# Mutating a minibinder against a starvation-inducible DNA-binding protein

The target was a ferritin-like, starvation-inducible DNA-binding protein from the Terrabacteria group.

Target sequence: MNNQLHNGLNQQVANLATLFTKLHHFHWFIEGKGFFTLHEKFESLYDEVNELYDAFAERLIIIGGKPASTLSAYLKLTTLKETETLDSKLMVDELVDDLKQLVTEFKALTKESQSQEDEQTADMLIGAVASFEKHIWMFSAFNK

Starting binder sequence: SKRQLEKLEKRLWKRLKKLRKEIRKKMKAGEDVRKEKKKARMVSKAMRKIQLALYLGWPEEMKRRVLREARRVAKKVL

Co-folded model of the target and the binder:
């Protein structure tokens, strides 16, 4: 509670690290219909997620926090669930659900950033929300 | 070169805010924003590296490298 922004950013560092791993699982094991599209889209997305992961951790440092940086810490902090599914429809459904979860959390953290007059952190979060909302739409459409 | 980094960071932030406004305006008009978004990412990353160097007190050699890279970015986006 003392610094909800620090705690929230740290949770998102863990979430982005977790999603990065999940997207690699999807990328490696995707088969069947849509292989060319999904194999490439999972890769482009984990590249984006990795960039955000670094950006959020570095922003946390700049504003006086300390990012979690061990896999065990990430698993304790993440709000996402790991998966071993090999079902391509479930991969996409789970990705959409995870992105929706992160958008909800990013929006709440945006409000916290604004309440602390941290314009730059809010800017980063707003940009990430816009990008993830586009991905949600595209992946949701793919599974329809 | 603490002062040079601080001055450049302020210019980049000012540019980033302008880029964000331009992106919002173009999106509302249905225009393509891919180039503006790419510039915004470049500016944001350069600003972040400056802020890290200053906050963590990086050695002067490293600060000079950050300044050179940030100036290269500034030439493309300012």
């Amino acid at each position: 509670m003392n610094n909800q922004l620090h705690n929230g950013l740290n949770q998102q560092v863990a979430n982005l690290a977790t999603l990065f791993t999940k997207l690699h699982h999807f990328h490696w094991f995707i088969e069947g219909k849509g292989f060319f599209t999904l194999h490439e889209k999972f890769e482009s997305l984990y590249d984006e997620v990795n960039e955000l992961y670094d950006a959020f951790a570095e922003r946390l440092i700049i504003i006086g926090g300390k990012p979690a940086s061990t896999l065990s810490a990430y698993l304790k902090l993440t709000t996402l669930k790991e998966t071993e599914t090999l079902d391509s429809k479930l991969m996409v459904d789970e990705l959409v659900d995870d992105l929706k979860q992160l958008v909800t959390e990013f929006k709440a953290l945006t409000k916290e950033s604004q309440s602390q007059e941290d314009e730059q952190t809010a800017d980063m979060l707003i940009g990430a929300v816009a990008s993830f909302e586009k991905h949600i739409w595209m992946f949701s459409a793919f599974n329809k | 070169s603490k002062r040079q980094l601080e001055k450049l960071e302020k210019r980049l932030w000012k540019r980033l805010k302008k880029l964000r406004k331009e992106i919002r305006k173009k999106m509302k008009a249905g225009e393509d924003v891919r180039k503006e978004k790419k510039k915004a990412r470049m500016v944001s990353k350069a600003m972040r590296k400056i802020q890290l160097a200053l906050y963590l007190g990086w050695p002067e050699e490293m600060k000079r490298r950050v300044l050179r890279e940030a100036r290269r970015v500034a030439k493309k986006v300012l």

Every structure and outcome described here was predicted by computation, and none was measured.

## Candidate 1: Q51R and Y55R

The binder bearing Q51R and Y55R was predicted to engage the target far less tightly than its parent, the starting design. On the binder's second helix, Q51 had rested against target I62 and hydrogen-bonded to target Q120, while Y55 lay on target I61. The mutant could not be placed reliably. Arginine may have suited these hydrophobic isoleucines poorly, but neither mutation was isolated.

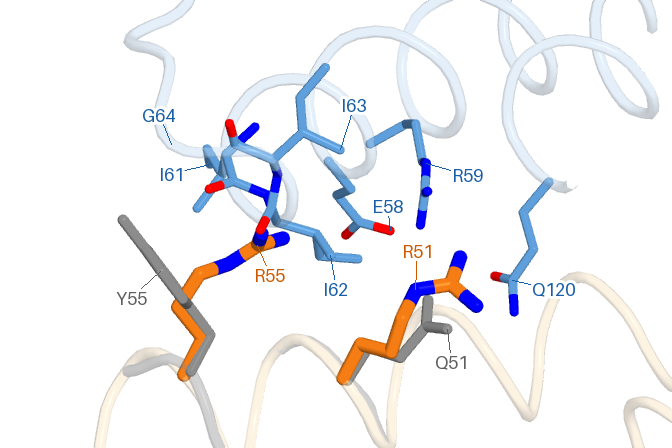
Q51R and Y55R overlaid on the parent's pose near target I61, I62 and Q120, with old side chains gray, new ones orange and target residues blue. Throughout, dashed lines are the polar contacts of just the one model drawn; the text goes by what most predictions agree on, which may be fewer bonds.

## Candidate 2: E9S, W13Y, Q51R and Y55R

The prediction for E9S, W13Y, Q51R and Y55R was strongly unfavorable. On the binder's first helix, E9 had hydrogen-bonded to target Q120, and W13 had covered target E119, Q120 and D123. Shrinking both did not rescue the arginine pair, and the binding arrangement remained uncertain.

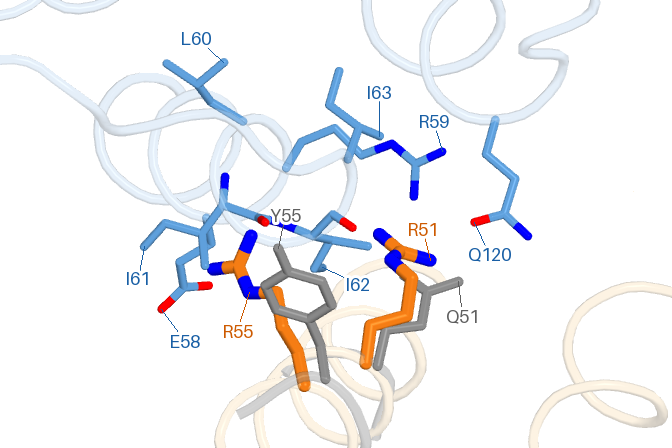
Q51R and Y55R overlaid on the parent's pose, with target E58 through I63 and Q120.

## Candidate 3: W13K and M47L

With W13K and M47L installed, the binder was expected to be far inferior to the parent, and no dependable complex emerged. Binder M47 had only grazed target Q120, so losing the broad ring of W13 seemed the likelier cause, although lysine's charge complemented target E119 and D123.

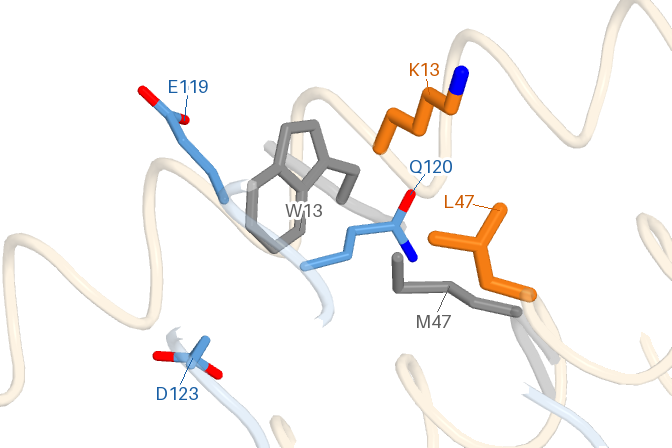
W13K and M47L beside target E119, Q120 and D123.

## Candidate 4: W13T and Y55M

Placed in the parent, W13T and Y55M appeared highly unfavorable to predicted binding. They removed the aromatic rings that had met the target around Q120 and at I61, leaving the binder's placement unresolved. Threonine offers much less surface than tryptophan, but either mutation could have been responsible.

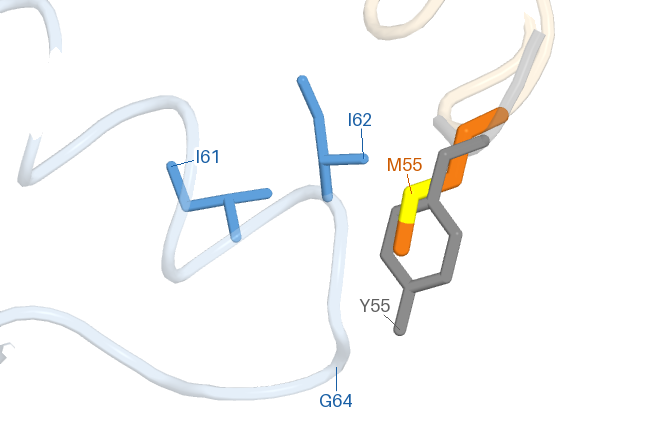
Y55M beside target I61, I62 and G64.

## Candidate 5: R41F

R41F came out about level with the parent in the predictions. The binder's arginine had no consistent partner, whereas phenylalanine leaned on target E51. A ring can lie along the carbon portion of glutamate, but this contact brought no clear benefit, and the starting design remained the parent.

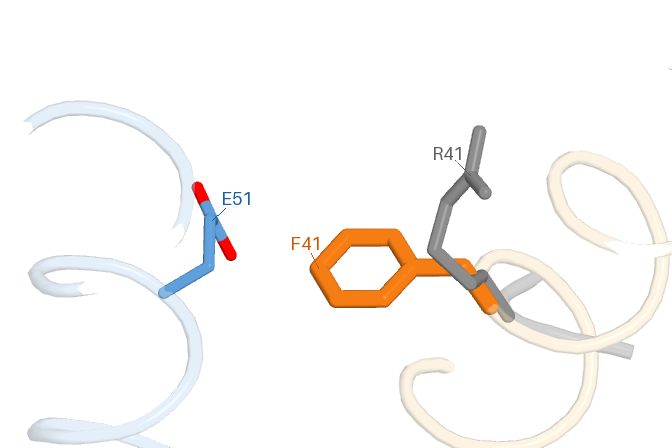
R41F beside target E51.

## Candidate 6: K28R and Q51R

The binder carrying K28R and Q51R was predicted to hold the target much less tightly than the parent, with no trustworthy placement. Binder K28 had made no regular contact, so suspicion fell on Q51R, shared with candidates 1 and 2. Arginine may not have fitted where glutamine met target I62 and Q120.

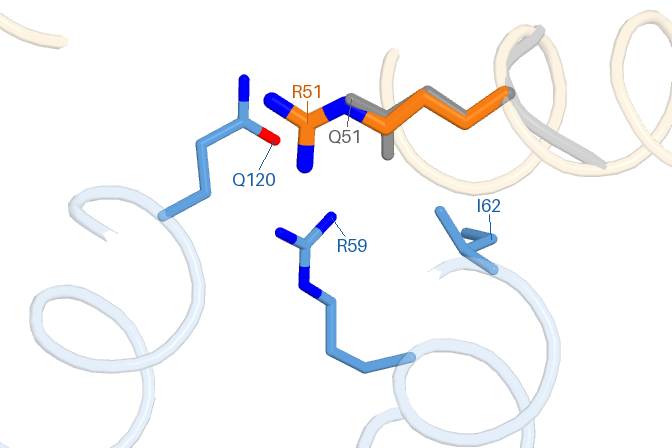
Q51R overlaid on the parent's pose near target R59, I62 and Q120.

## Candidate 7: S1M, E22K, R41F and Y55K

The computed effect of S1M, E22K, R41F and Y55K was favorable, and this candidate became the parent. Binder positions 1 and 22 had no lasting target contacts before or after. Binder F41 again met target E51, and K55 lay against target I62, presumably through its hydrocarbon stem, whereas tyrosine had touched target I61. Binder R48 lost its packing against target E58. Since R41F alone had been neutral, the gain apparently required at least one of the other mutations.

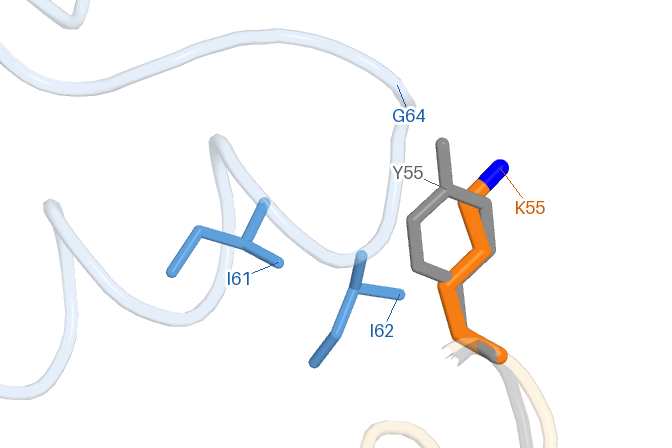
Y55K beside target I61, I62 and G64.

## Candidate 8: E9L, K17E, R24M and K55R

With E9L, K17E, R24M and K55R, the design was modelled as a much poorer binder whose position was uncertain. Leucine could not supply binder E9's hydrogen bond to target Q120, and K17E put a negative charge where lysine had formed a salt bridge with target E119. Both were plausible costs, though the changes to binder R24, which had skimmed target I126, and K55, on target I62, could also have mattered.

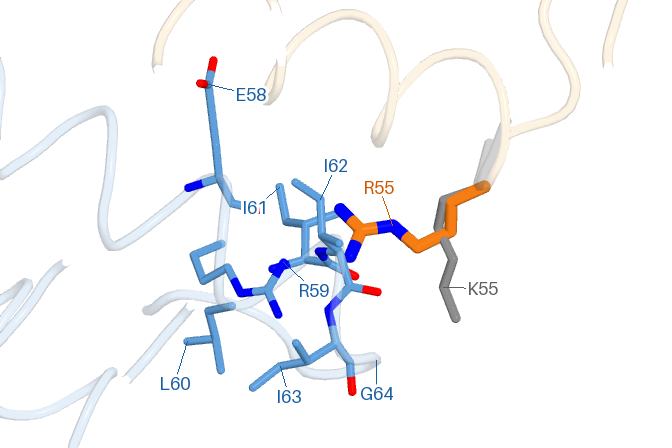
K55R overlaid on the parent's pose, with target E58 through G64.

## Candidate 9: E36N and L52I

E36N and L52I appeared favorable to predicted binding, and both were carried forward. Binder position 36 had no stable partner in either form. Binder L52 had touched target E58, I61 and I62, and isoleucine kept all but I61. Elsewhere, binder K37 and K45 gained salt bridges to target E48 and D54, respectively, and binder F41 reached target L52. The second helix may have settled more favorably, though neither mutation could be credited alone.

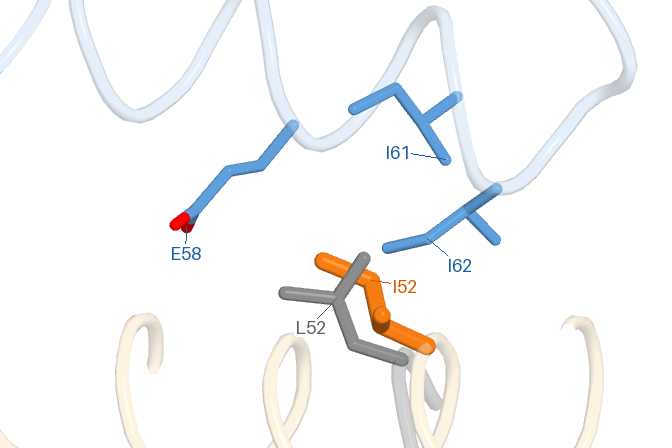
L52I beside target E58, I61 and I62.

## Candidate 10: R48K

R48K came out far behind the parent in the predictions. Binder R48 had formed salt bridges with target D54 and E58 while lying against target A55 and I62; lysine yielded no convincing complex. Because the charge was conserved, arginine's reach and broad, hydrogen-bonding guanidinium group probably mattered.

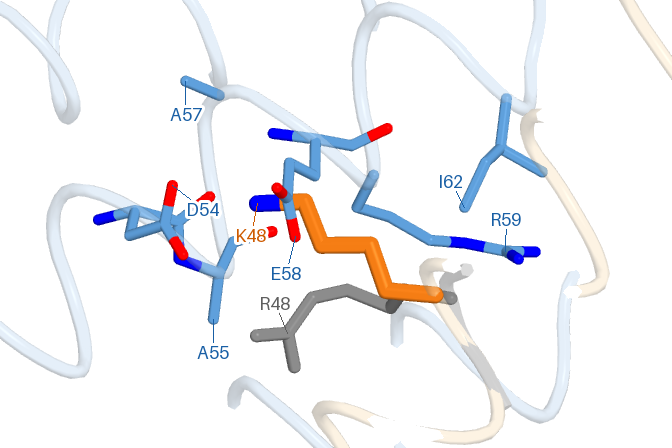
R48K overlaid on the parent's pose near target D54, A55, E58 and I62.

## Candidate 11: M27L

The binder bearing M27L was predicted to engage the target more tightly than the parent, and replaced it. Late in the first helix, methionine had touched target K134, while leucine met both target K134 and A130. Binder R20 also shifted its packing from target D123 to M124, keeping its salt bridge to the aspartate. Leucine's branched end plausibly fitted the space beside the small alanine better.

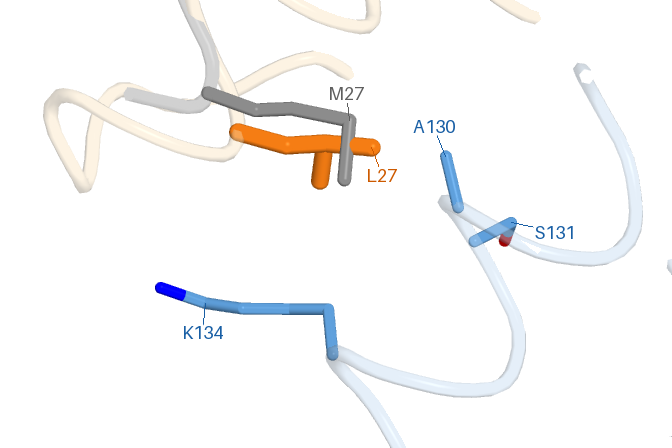
M27L beside target A130, S131 and K134.

## Candidate 12: K37E and F41L

The prediction for K37E and F41L was strongly unfavorable. Binder K37 had made a salt bridge to target E48 and a hydrogen bond to target S131, but glutamate merely brushed target K134. Binder F41 had covered target E48, E51 and L52, whereas leucine scarcely reached E51. Binder R20, R24 and L27 also lost packing against target M124, A130 and K134, respectively, though R20 regained it with target D123. Charge repulsion and a smaller side chain may together have unsettled both helices.

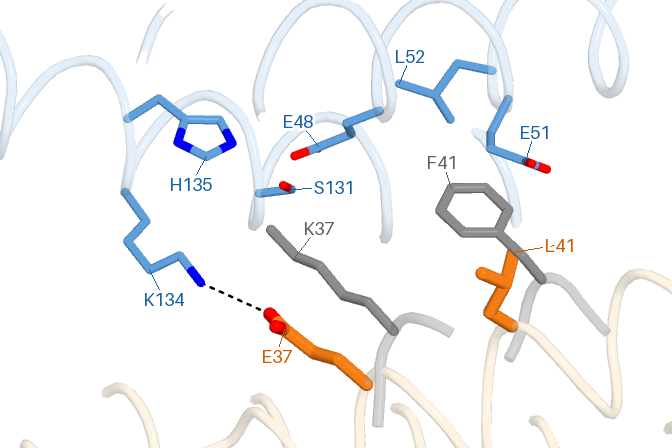
K37E and F41L beside target E48, E51, L52, S131 and K134.

## Candidate 13: L27K, G30W, F41H and K55T

With L27K, G30W, F41H and K55T installed, the binder was expected to be far inferior, and its orientation was unresolved. More polar side chains replaced binder L27, on target A130 and K134, and binder F41, on the patch around target L52, perhaps costing hydrophobic contact. The binder's loop residue G30 and helical K55 had touched the target only lightly, but their mutations could not be ruled out.

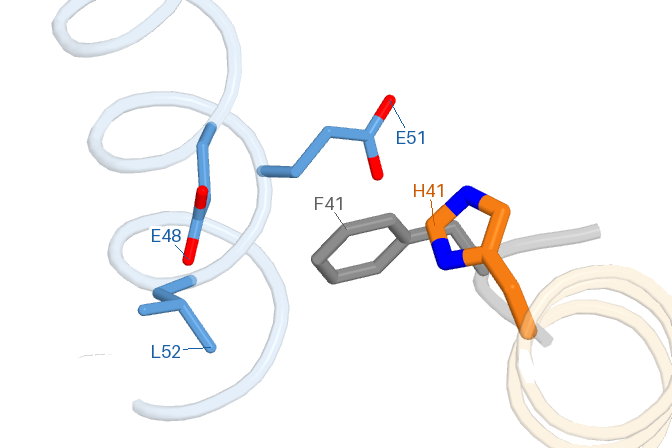
F41H beside target E48, E51 and L52.

## Candidate 14: L27V

Placed in the parent, L27V appeared highly unfavorable to modelled binding. Valine kept the contact with target K134 but lost target A130, and binder R20 again lay against target D123. Valine was probably too short. Since the longer methionine had also missed target A130, shape seemed to matter alongside length.

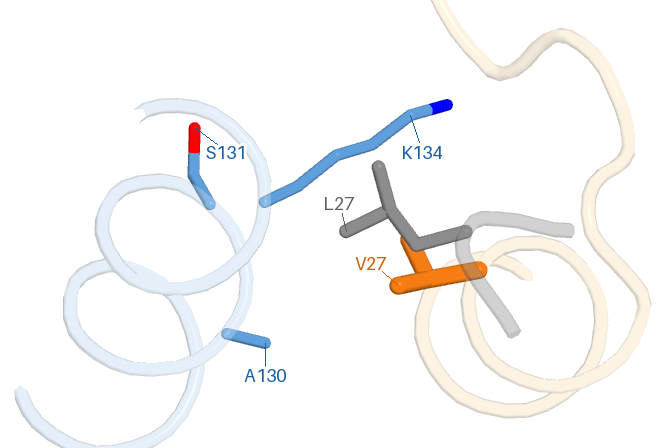
L27V beside target A130, S131 and K134.

## Candidate 15: R20L and F41Y

R20L with F41Y was predicted to fall far behind the parent, without a reliable binding arrangement. Leucine could not preserve binder R20's salt bridge to target D123, and tyrosine added a hydroxyl to the ring that had met target E48, E51 and L52. Either change might have caused the loss.

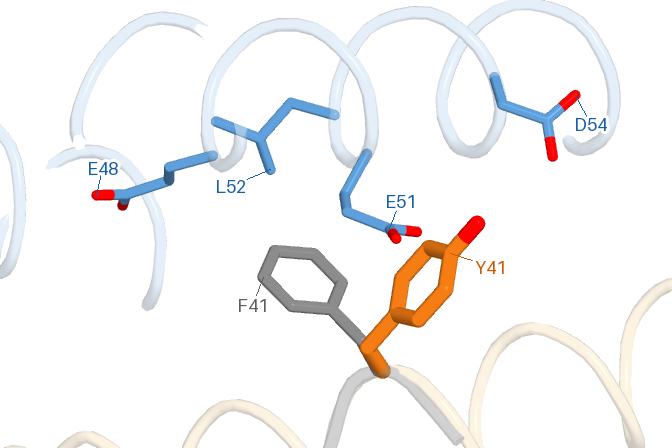
F41Y overlaid on the parent's pose near target E48, E51, L52 and D54.

## Candidate 16: E9S, W13Y, G30Q and R48N

The binder carrying E9S, W13Y, G30Q and R48N was predicted to bind far less tightly than the parent and could not be positioned with confidence. Short, neutral asparagine could not reproduce binder R48's salt bridges to target D54 and E58, a likely cost given candidate 10. However, E9S and W13Y also trimmed side chains facing target Q120, and G30Q altered the loop near target K134.

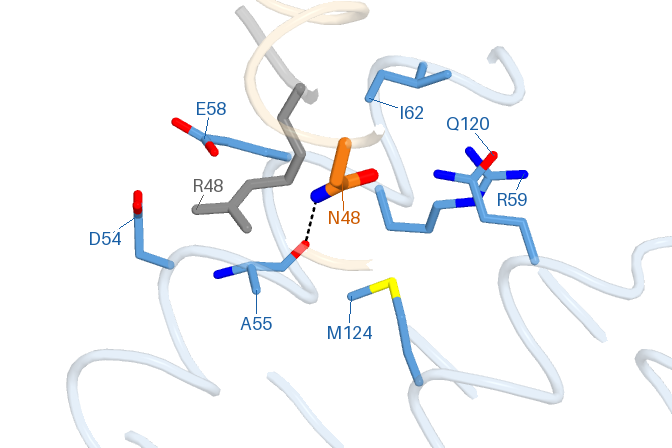
R48N beside target D54, A55, E58 and I62.

## The final design and what the target wants

The best design was candidate 11, carrying S1M, E22K, M27L, E36N, R41F, L52I and Y55K. It was predicted to bind far better than the starting design, with a confidently modelled interface.

Final binder sequence: MKRQLEKLEKRLWKRLKKLRKKIRKKLKAGEDVRKNKKKAFMVSKAMRKIQIALKLGWPEEMKRRVLREARRVAKKVL

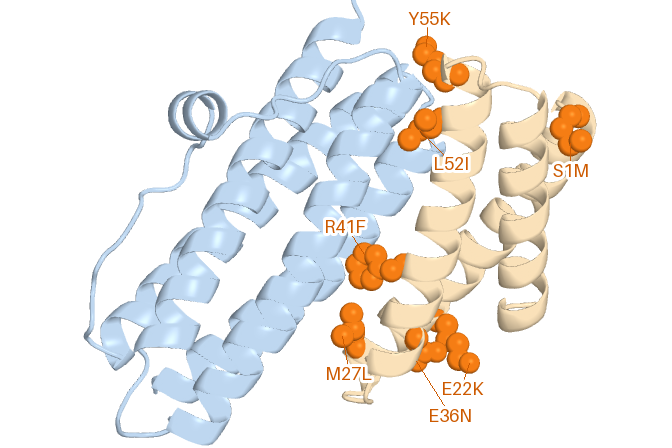
The whole final complex, with the target pale blue, the binder pale orange and side chains that differ from the start as orange spheres.

On the binder's first helix, the predictions favored leucine at 27, against target A130 and K134, over methionine or valine. The favored design also kept binder E9 hydrogen-bonding to target Q120, the broad W13 ring alongside, binder K17 and R20 pairing with target E119 and D123, and binder R24 against target I126 and A130.

On the second helix, they favored arginine at 48, bridging target D54 and E58. Binder K37 and K45 paired with target E48 and E51 in the final model, flanking the aromatic F41. Around target I62, the favored binder offered neutral, hydrogen-bonding Q51 and hydrophobic I52, with K55 at the margin.

Overall, the predictions favored positive side chains facing the target's acidic residues and well-fitted hydrophobic ones among them. They argued most directly against R48K and L27V. With evidence only from combined mutations, they also discouraged arginine at binder position 51, shrinking W13, replacing R20 or F41, and reversing the charge of K17 or K37.